Biochemist: The target is a STAS domain-containing protein from Planctomycetia, possibly just one domain of it: MTSEDRNSGRPAVTVLRPGEQFASLFENDLDAAGLSVDYVRTLEPPRLVLDLVHVRFIGSAFLGRCVLLQKTLRARGGELRLSGLNSFGSTALSIAGLDQVIPVFATCEQAVASLG

The starting minibinder has 63 residues: NSYFEMKNSKNFKKFWREILELAEEGLIRAELEDMGDYYLIRVYEPGSDDPEIFIVKKPKKNQ

This is the structural model for those sequences.
């Protein structure tokens, strides 16, 4: 049994929190906010909480990217969680059916705990 | 050319208020149209003519 290198200073869960400049996440902002396949492929372990506390608008491009990021993480045995959506964002996610596919939490702390 | 459809308007006032706040701050531009049986909302990135479209169905009156 190997008690492993998972505890060698790497976080068990990565938190990505787009800053206040990303209050509106349109397609052209997604990569700059860190929502890229290339970035999530570097995560070890491949567990990500996307904390949206500063995000006030999301659209279809953001939702599509979330699906792609989840697929990428799950291919490596990992997971995606969302937190901090406002009322608008929660409604948009529900309309798209993604709240049934990607677990959503009121707070970042709850989302992190779900992966622990 | 993506569409979002909300089956009822229970959260419409909150939804529209958030859109108006973003528009007031200059983060988006938004248009609301009452289509009779539903509301149609168009949200634009500043400088774009290609909106995100939200359709919000109204509750039935004869409940």
């Amino acid at each position: 049994m190997t008690s492993e290198d998972r505890n060698s200073g790497r976080p068990a869960v990565t938190v990505l929190r787009p800053g206040e400049q990303f209050a509106s996440l349109f397609e052209n902002d997604l990569d700059a906010a860190g929502l890229s396949v290339d970035y999530v492929r570097t995560l070890e372990p491949p567990r990500l909480v996307l904390d949206l506390v500063h995000v006030r608008f999301i659209g279809s491009a953001f939702l599509g990217r979330c699906v792609l990021l989840q697929k990428t993480l799950r291919a490596r045995g990992g997971e995606l969680r969302l937190s901090g959506l406002n009322s608008f964002g929660s409604t948009a996610l529900s309309i798209a059916g993604l709240d049934q596919v990607i677990p959503v939490f009121a707070t970042c702390e709850q989302a992190v705990a779900s992966l622990g | 050319n993506s569409y979002f459809e909300m089956k009822n308007s229970k959260n419409f006032k909150k939804f529209w208020r958030e859109i108006l706040e973003l528009a007031e701050e200059g983060l988006i531009r938004a248009e609301l149209e009452d289509m009779g049986d539903y509301y149609l909302i168009r949200v634009y990135e500043p400088g774009s003519d290609d909106p995100e479209i939200f359709i919000v169905k109204k509750p039935k009156k004869n409940q």

Where does it sit?

Structural biologist: Against target loops bearing F26, R56 and F57, and helices bearing S60, F88 and I95. All structures and binding effects here are computed, not measured.

Biochemist: Each round mutates the running best binder. How would binding shift with L to R at position 27 and F to G at position 54?

Structural biologist: It is predicted to weaken. The binder's loop residue L27 touches target A23, and its strand residue F54 meets target F57 and F88. The variant has no reliable pose. Glycine may cost both packing and strand stability, but neither mutation is isolated.

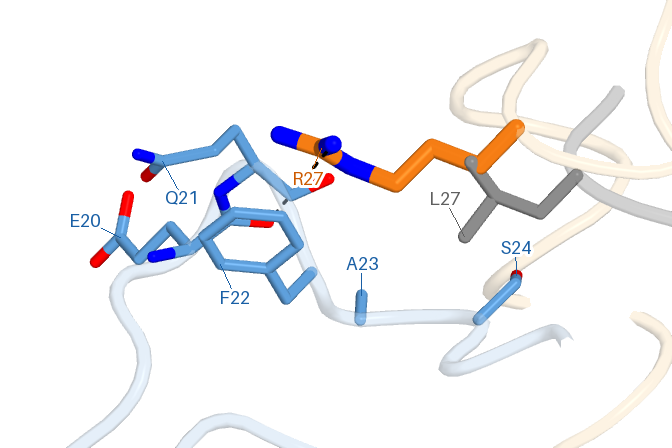
L to R at position 27 near target A23 and S24, with the old side chain gray, the new orange and target residues blue. In every panel, a dashed line is a polar contact in that particular model; the text counts only contacts that most of the models share.

Biochemist: I wonder how E to I at position 45 affects recognition.

Structural biologist: Predicted recognition suffers. This loop glutamate rests against target F26, near the like-charged D29. Isoleucine removes that charge, yet the binder cannot be placed confidently; the contacts don't explain why.

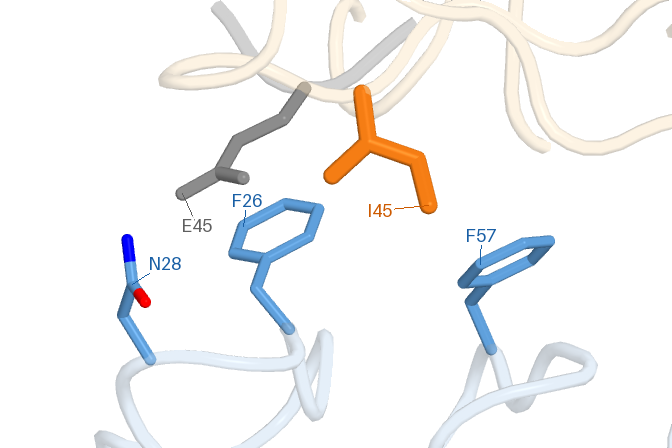
E to I at position 45, with target F26, N28 and F57.

Biochemist: Should E to P at position 45 be avoided?

Structural biologist: No, it boosts predicted binding and joins the running best. Proline still touches target F26, while binder E52 gains a hydrogen bond to target A61's backbone. Since isoleucine also removes the charge, I infer that proline helps by shaping the loop.

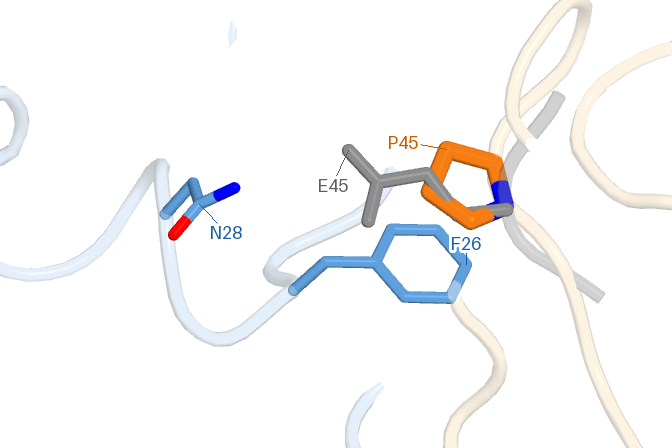
E to P at position 45, with target F26 and N28.

Biochemist: How would binding shift with I to D at position 19 and P to R at position 45?

Structural biologist: It is expected to weaken greatly, with no dependable pose. Binder I19, on the helix, meets target F88, and binder P45 meets target F26. Either new charge could suit these aromatic neighbours poorly.

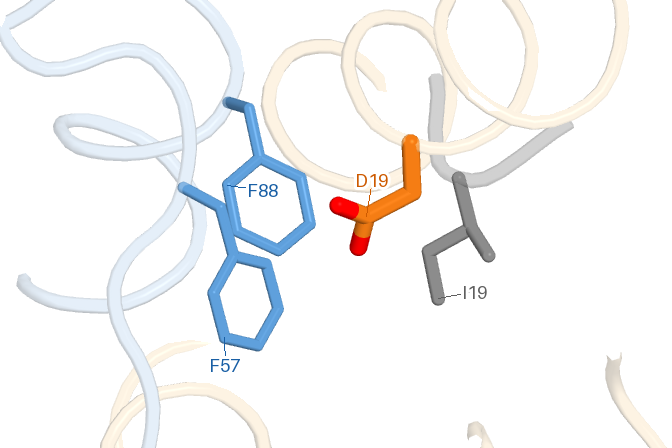
I to D at position 19, with target F57 and F88.

Biochemist: What does E to Y at both positions 25 and 52 do to recognition?

Structural biologist: Modelled recognition suffers badly, and placement becomes uncertain. Binder E25, on the helix, forms a salt bridge with target R56; binder E52, on a strand, hydrogen-bonds to target S60 and A61. Bulky, neutral tyrosines presumably cannot reproduce these interactions.

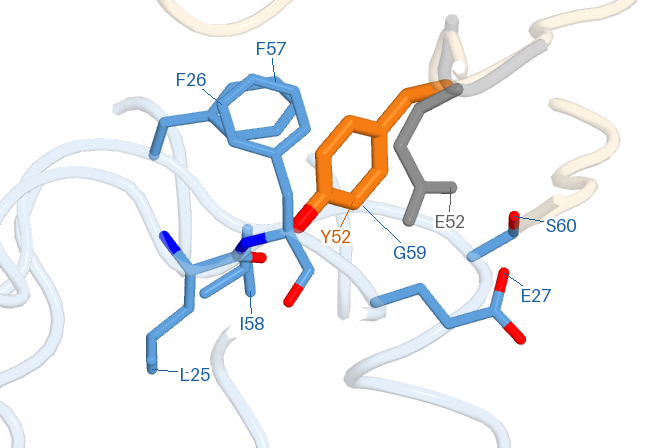
E to Y at position 52, with target F26, F57 and S60.

Biochemist: Should K to T at position 14 with F to Q at position 15 be avoided?

Structural biologist: Yes, predicted binding drops. On the binder's helix, position 14 loses its light contact with target S87 and T91. Position 15 keeps target F88 but loses T91 and I95, suggesting glutamine covers this largely hydrophobic patch poorly, though either mutation could contribute.

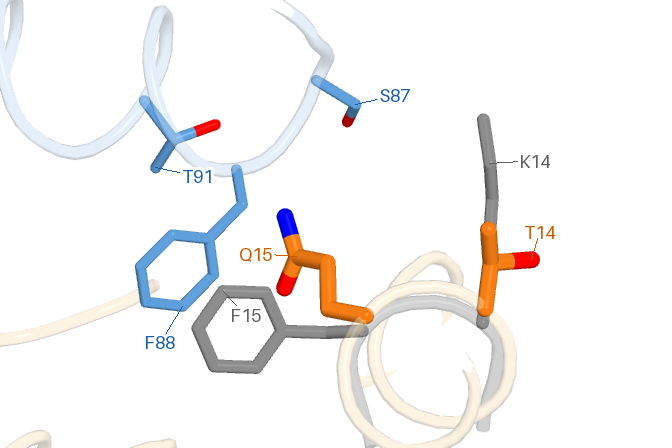
K to T at position 14 and F to Q at position 15, with target S87, F88 and T91.

Biochemist: How would binding shift with N to Q at position 1 and E to H at position 52?

Structural biologist: It is predicted to fall sharply, leaving no trustworthy pose. Binder N1 has no steady target contact, so I suspect the loss of binder E52's hydrogen bonds.

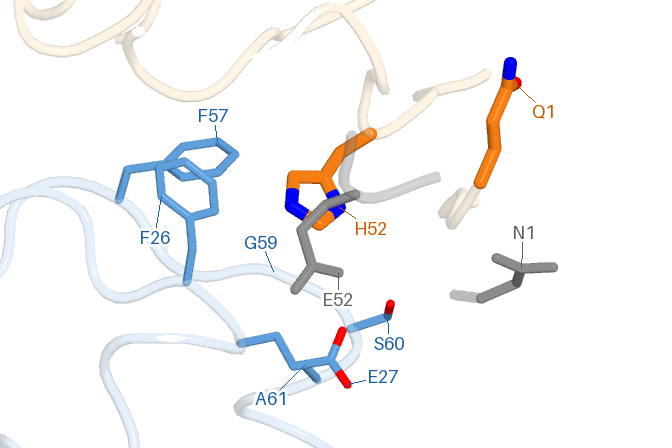
N to Q at position 1 and E to H at position 52, with target F26, S60 and A61.

Biochemist: I wonder how recognition responds to L to F at position 22 and L to E at position 27.

Structural biologist: Predicted recognition improves greatly, and both enter the running best. Binder F22, on the helix, retains leucine's contacts with target R56, F57 and F88, perhaps filling that space better. Binder E27 trades a backbone hydrogen bond to target S24 and packing against R56 for a salt bridge with that arginine. The credit cannot be divided.

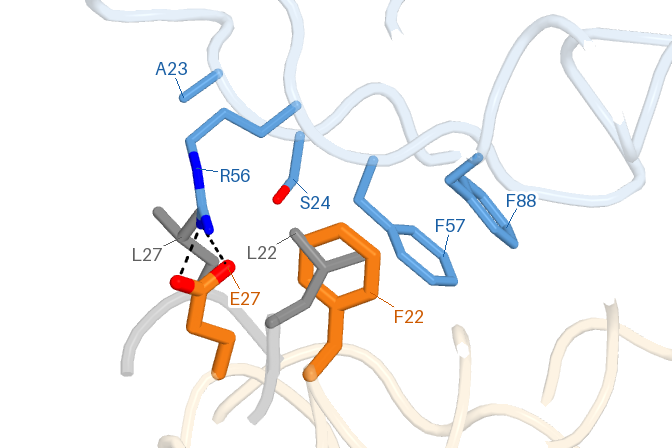
L to F at position 22 and L to E at position 27, with target R56, F57 and F88.

Biochemist: Should F to Q at position 15 alone be avoided?

Structural biologist: Yes, computed binding drops steeply, with no convincing pose. Binder F15 now lies against target F88, T91, A92 and I95, a surface that apparently prefers a large hydrophobic ring to a polar amide.

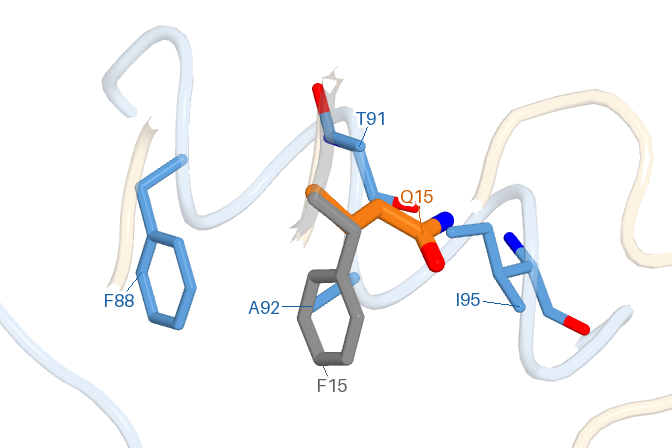
F to Q at position 15, with target F88, T91, A92 and I95.

Biochemist: How would binding shift with F to I at position 4?

Structural biologist: It is expected to weaken. From the binder's first strand, phenylalanine reaches target S60, L63, G64, V67, A96 and L98. Isoleucine keeps only S60 and L63, so reach seems to matter alongside hydrophobicity.

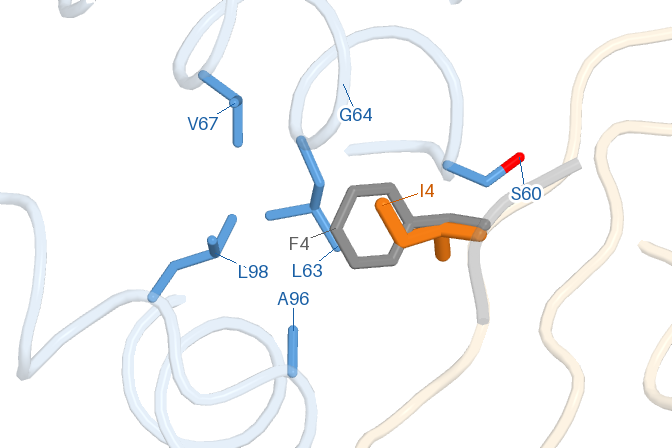
F to I at position 4, with target S60, L63, V67 and L98.

Biochemist: How do N to L at position 8 and N to G at position 11 affect recognition?

Structural biologist: Modelled recognition improves, and the running best takes both. Loop position 8 loses hydrogen bonds to the backbone of target S94 and I95. Helix position 11, previously packed against target I95, now only grazes it and T91. These losses don't explain the gain.

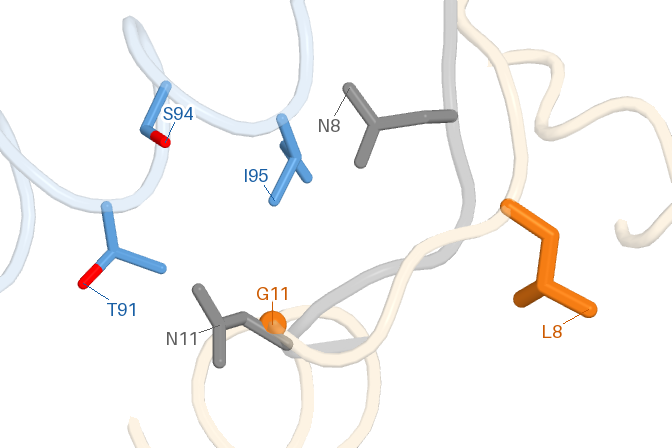
N to L at position 8 and N to G at position 11, with target T91, S94 and I95.

Biochemist: Should K to E at position 7 with F to Y at position 12 be avoided?

Structural biologist: Yes, predicted binding drops heavily. Strand position 7 loses a faint contact with target I95, while helix position 12 keeps one. So small a contact change leaves the drop unexplained.

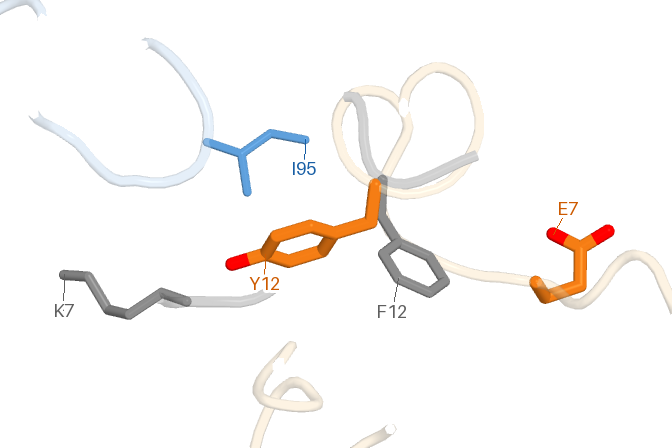
K to E at position 7 and F to Y at position 12, with target I95.

Biochemist: How would binding shift with E to M at position 52?

Structural biologist: It is predicted to weaken greatly, with no reliable pose. Binder E52 hydrogen-bonds to the backbone of target E27, S60 and A61. The latter two begin a helix, where exposed NH groups probably favor a carboxylate over nonpolar methionine.

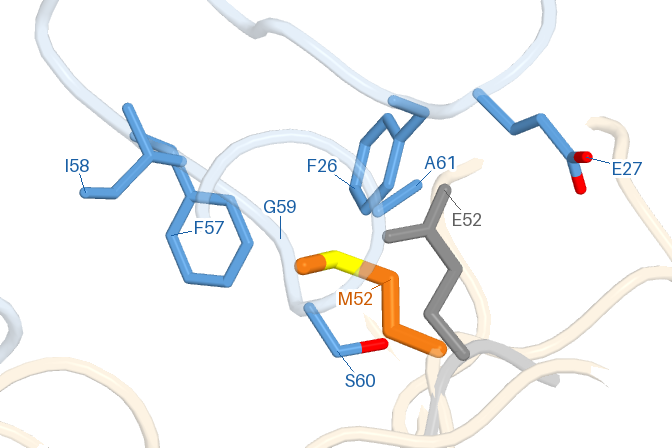
E to M at position 52, with target E27, S60 and A61.

Biochemist: I wonder what E to R at position 52 does to recognition.

Structural biologist: Computed recognition suffers severely, and the pose is uncertain. Arginine's positive side chain donates hydrogen bonds where that same target backbone appears to need an acceptor.

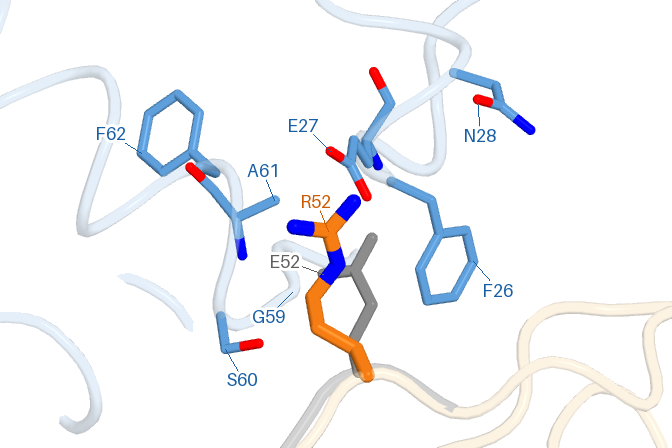
E to R at position 52, with target E27, S60 and A61.

Biochemist: Should S to K at position 2 with F to M at position 15 be avoided?

Structural biologist: Yes, expected binding falls sharply, without a confident placement. The binder's loop residue S2 hydrogen-bonds to target E27 and S60 and touches A61. Lysine might crowd that spot, or methionine might cover target F88, T91, A92 and I95 less well than phenylalanine.

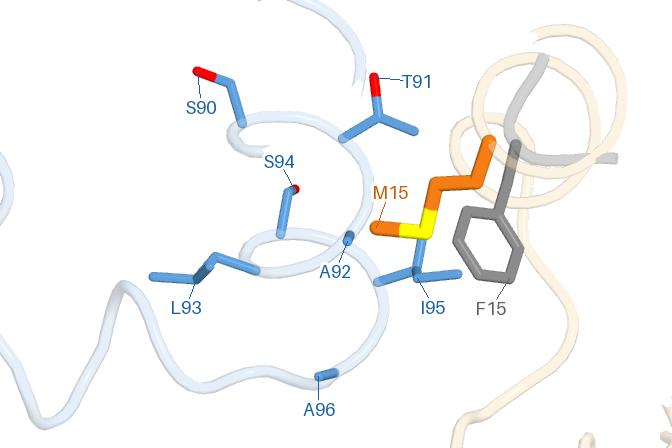
F to M at position 15, with target T91, A92 and I95.

Biochemist: How would binding shift with E to Q at position 52 and F to L at position 54?

Structural biologist: It is modelled as far weaker, with no dependable pose. Glutamine keeps glutamate's shape but offers the target backbone no charge, while leucine shrinks the side chain lying against target G59, S60 and L63. Either could be responsible.

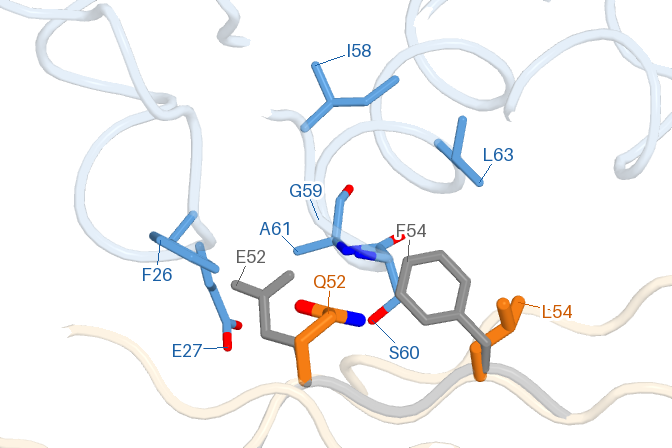
E to Q at position 52 and F to L at position 54, with target G59, S60, A61 and L63.

Biochemist: Which design comes out best overall?

Structural biologist: The one carrying L8, G11, F22, E27 and P45, predicted to bind far better than the start, with a confidently modelled interface: NSYFEMKLSKGFKKFWREILEFAEEGEIRAELEDMGDYYLIRVYPPGSDDPEIFIVKKPKKNQ

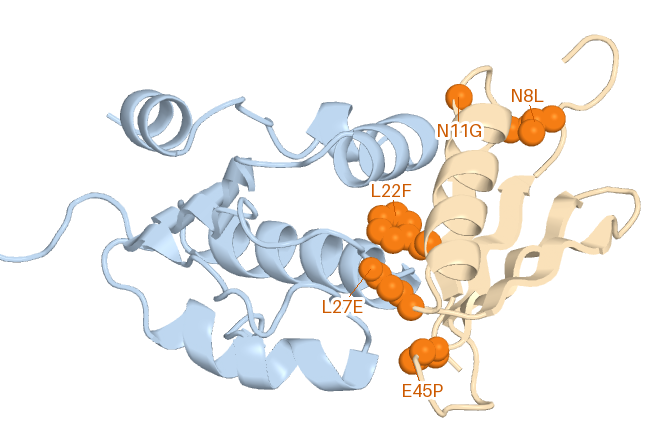
The whole final complex, with the target pale blue, the binder pale orange and side chains that differ from the start as orange spheres.

Biochemist: What does this target want from a binder?

Structural biologist: The predictions favor glutamate at position 52, facing the backbone of target S60 and A61, and phenylalanines at positions 4 and 15, covering the hydrophobic surface around target L63, F88 and I95. They favor proline at position 45, beside target F26.

Paired mutations support, less directly, phenylalanines at positions 22 and 54, isoleucine at 19, acidic residues at 25 and 27 around target R56, and leucine at 8 with glycine at 11. The predictions argue against replacing binder E52, shrinking binder F4, or putting polar side chains at positions 15 and 19 against target F88.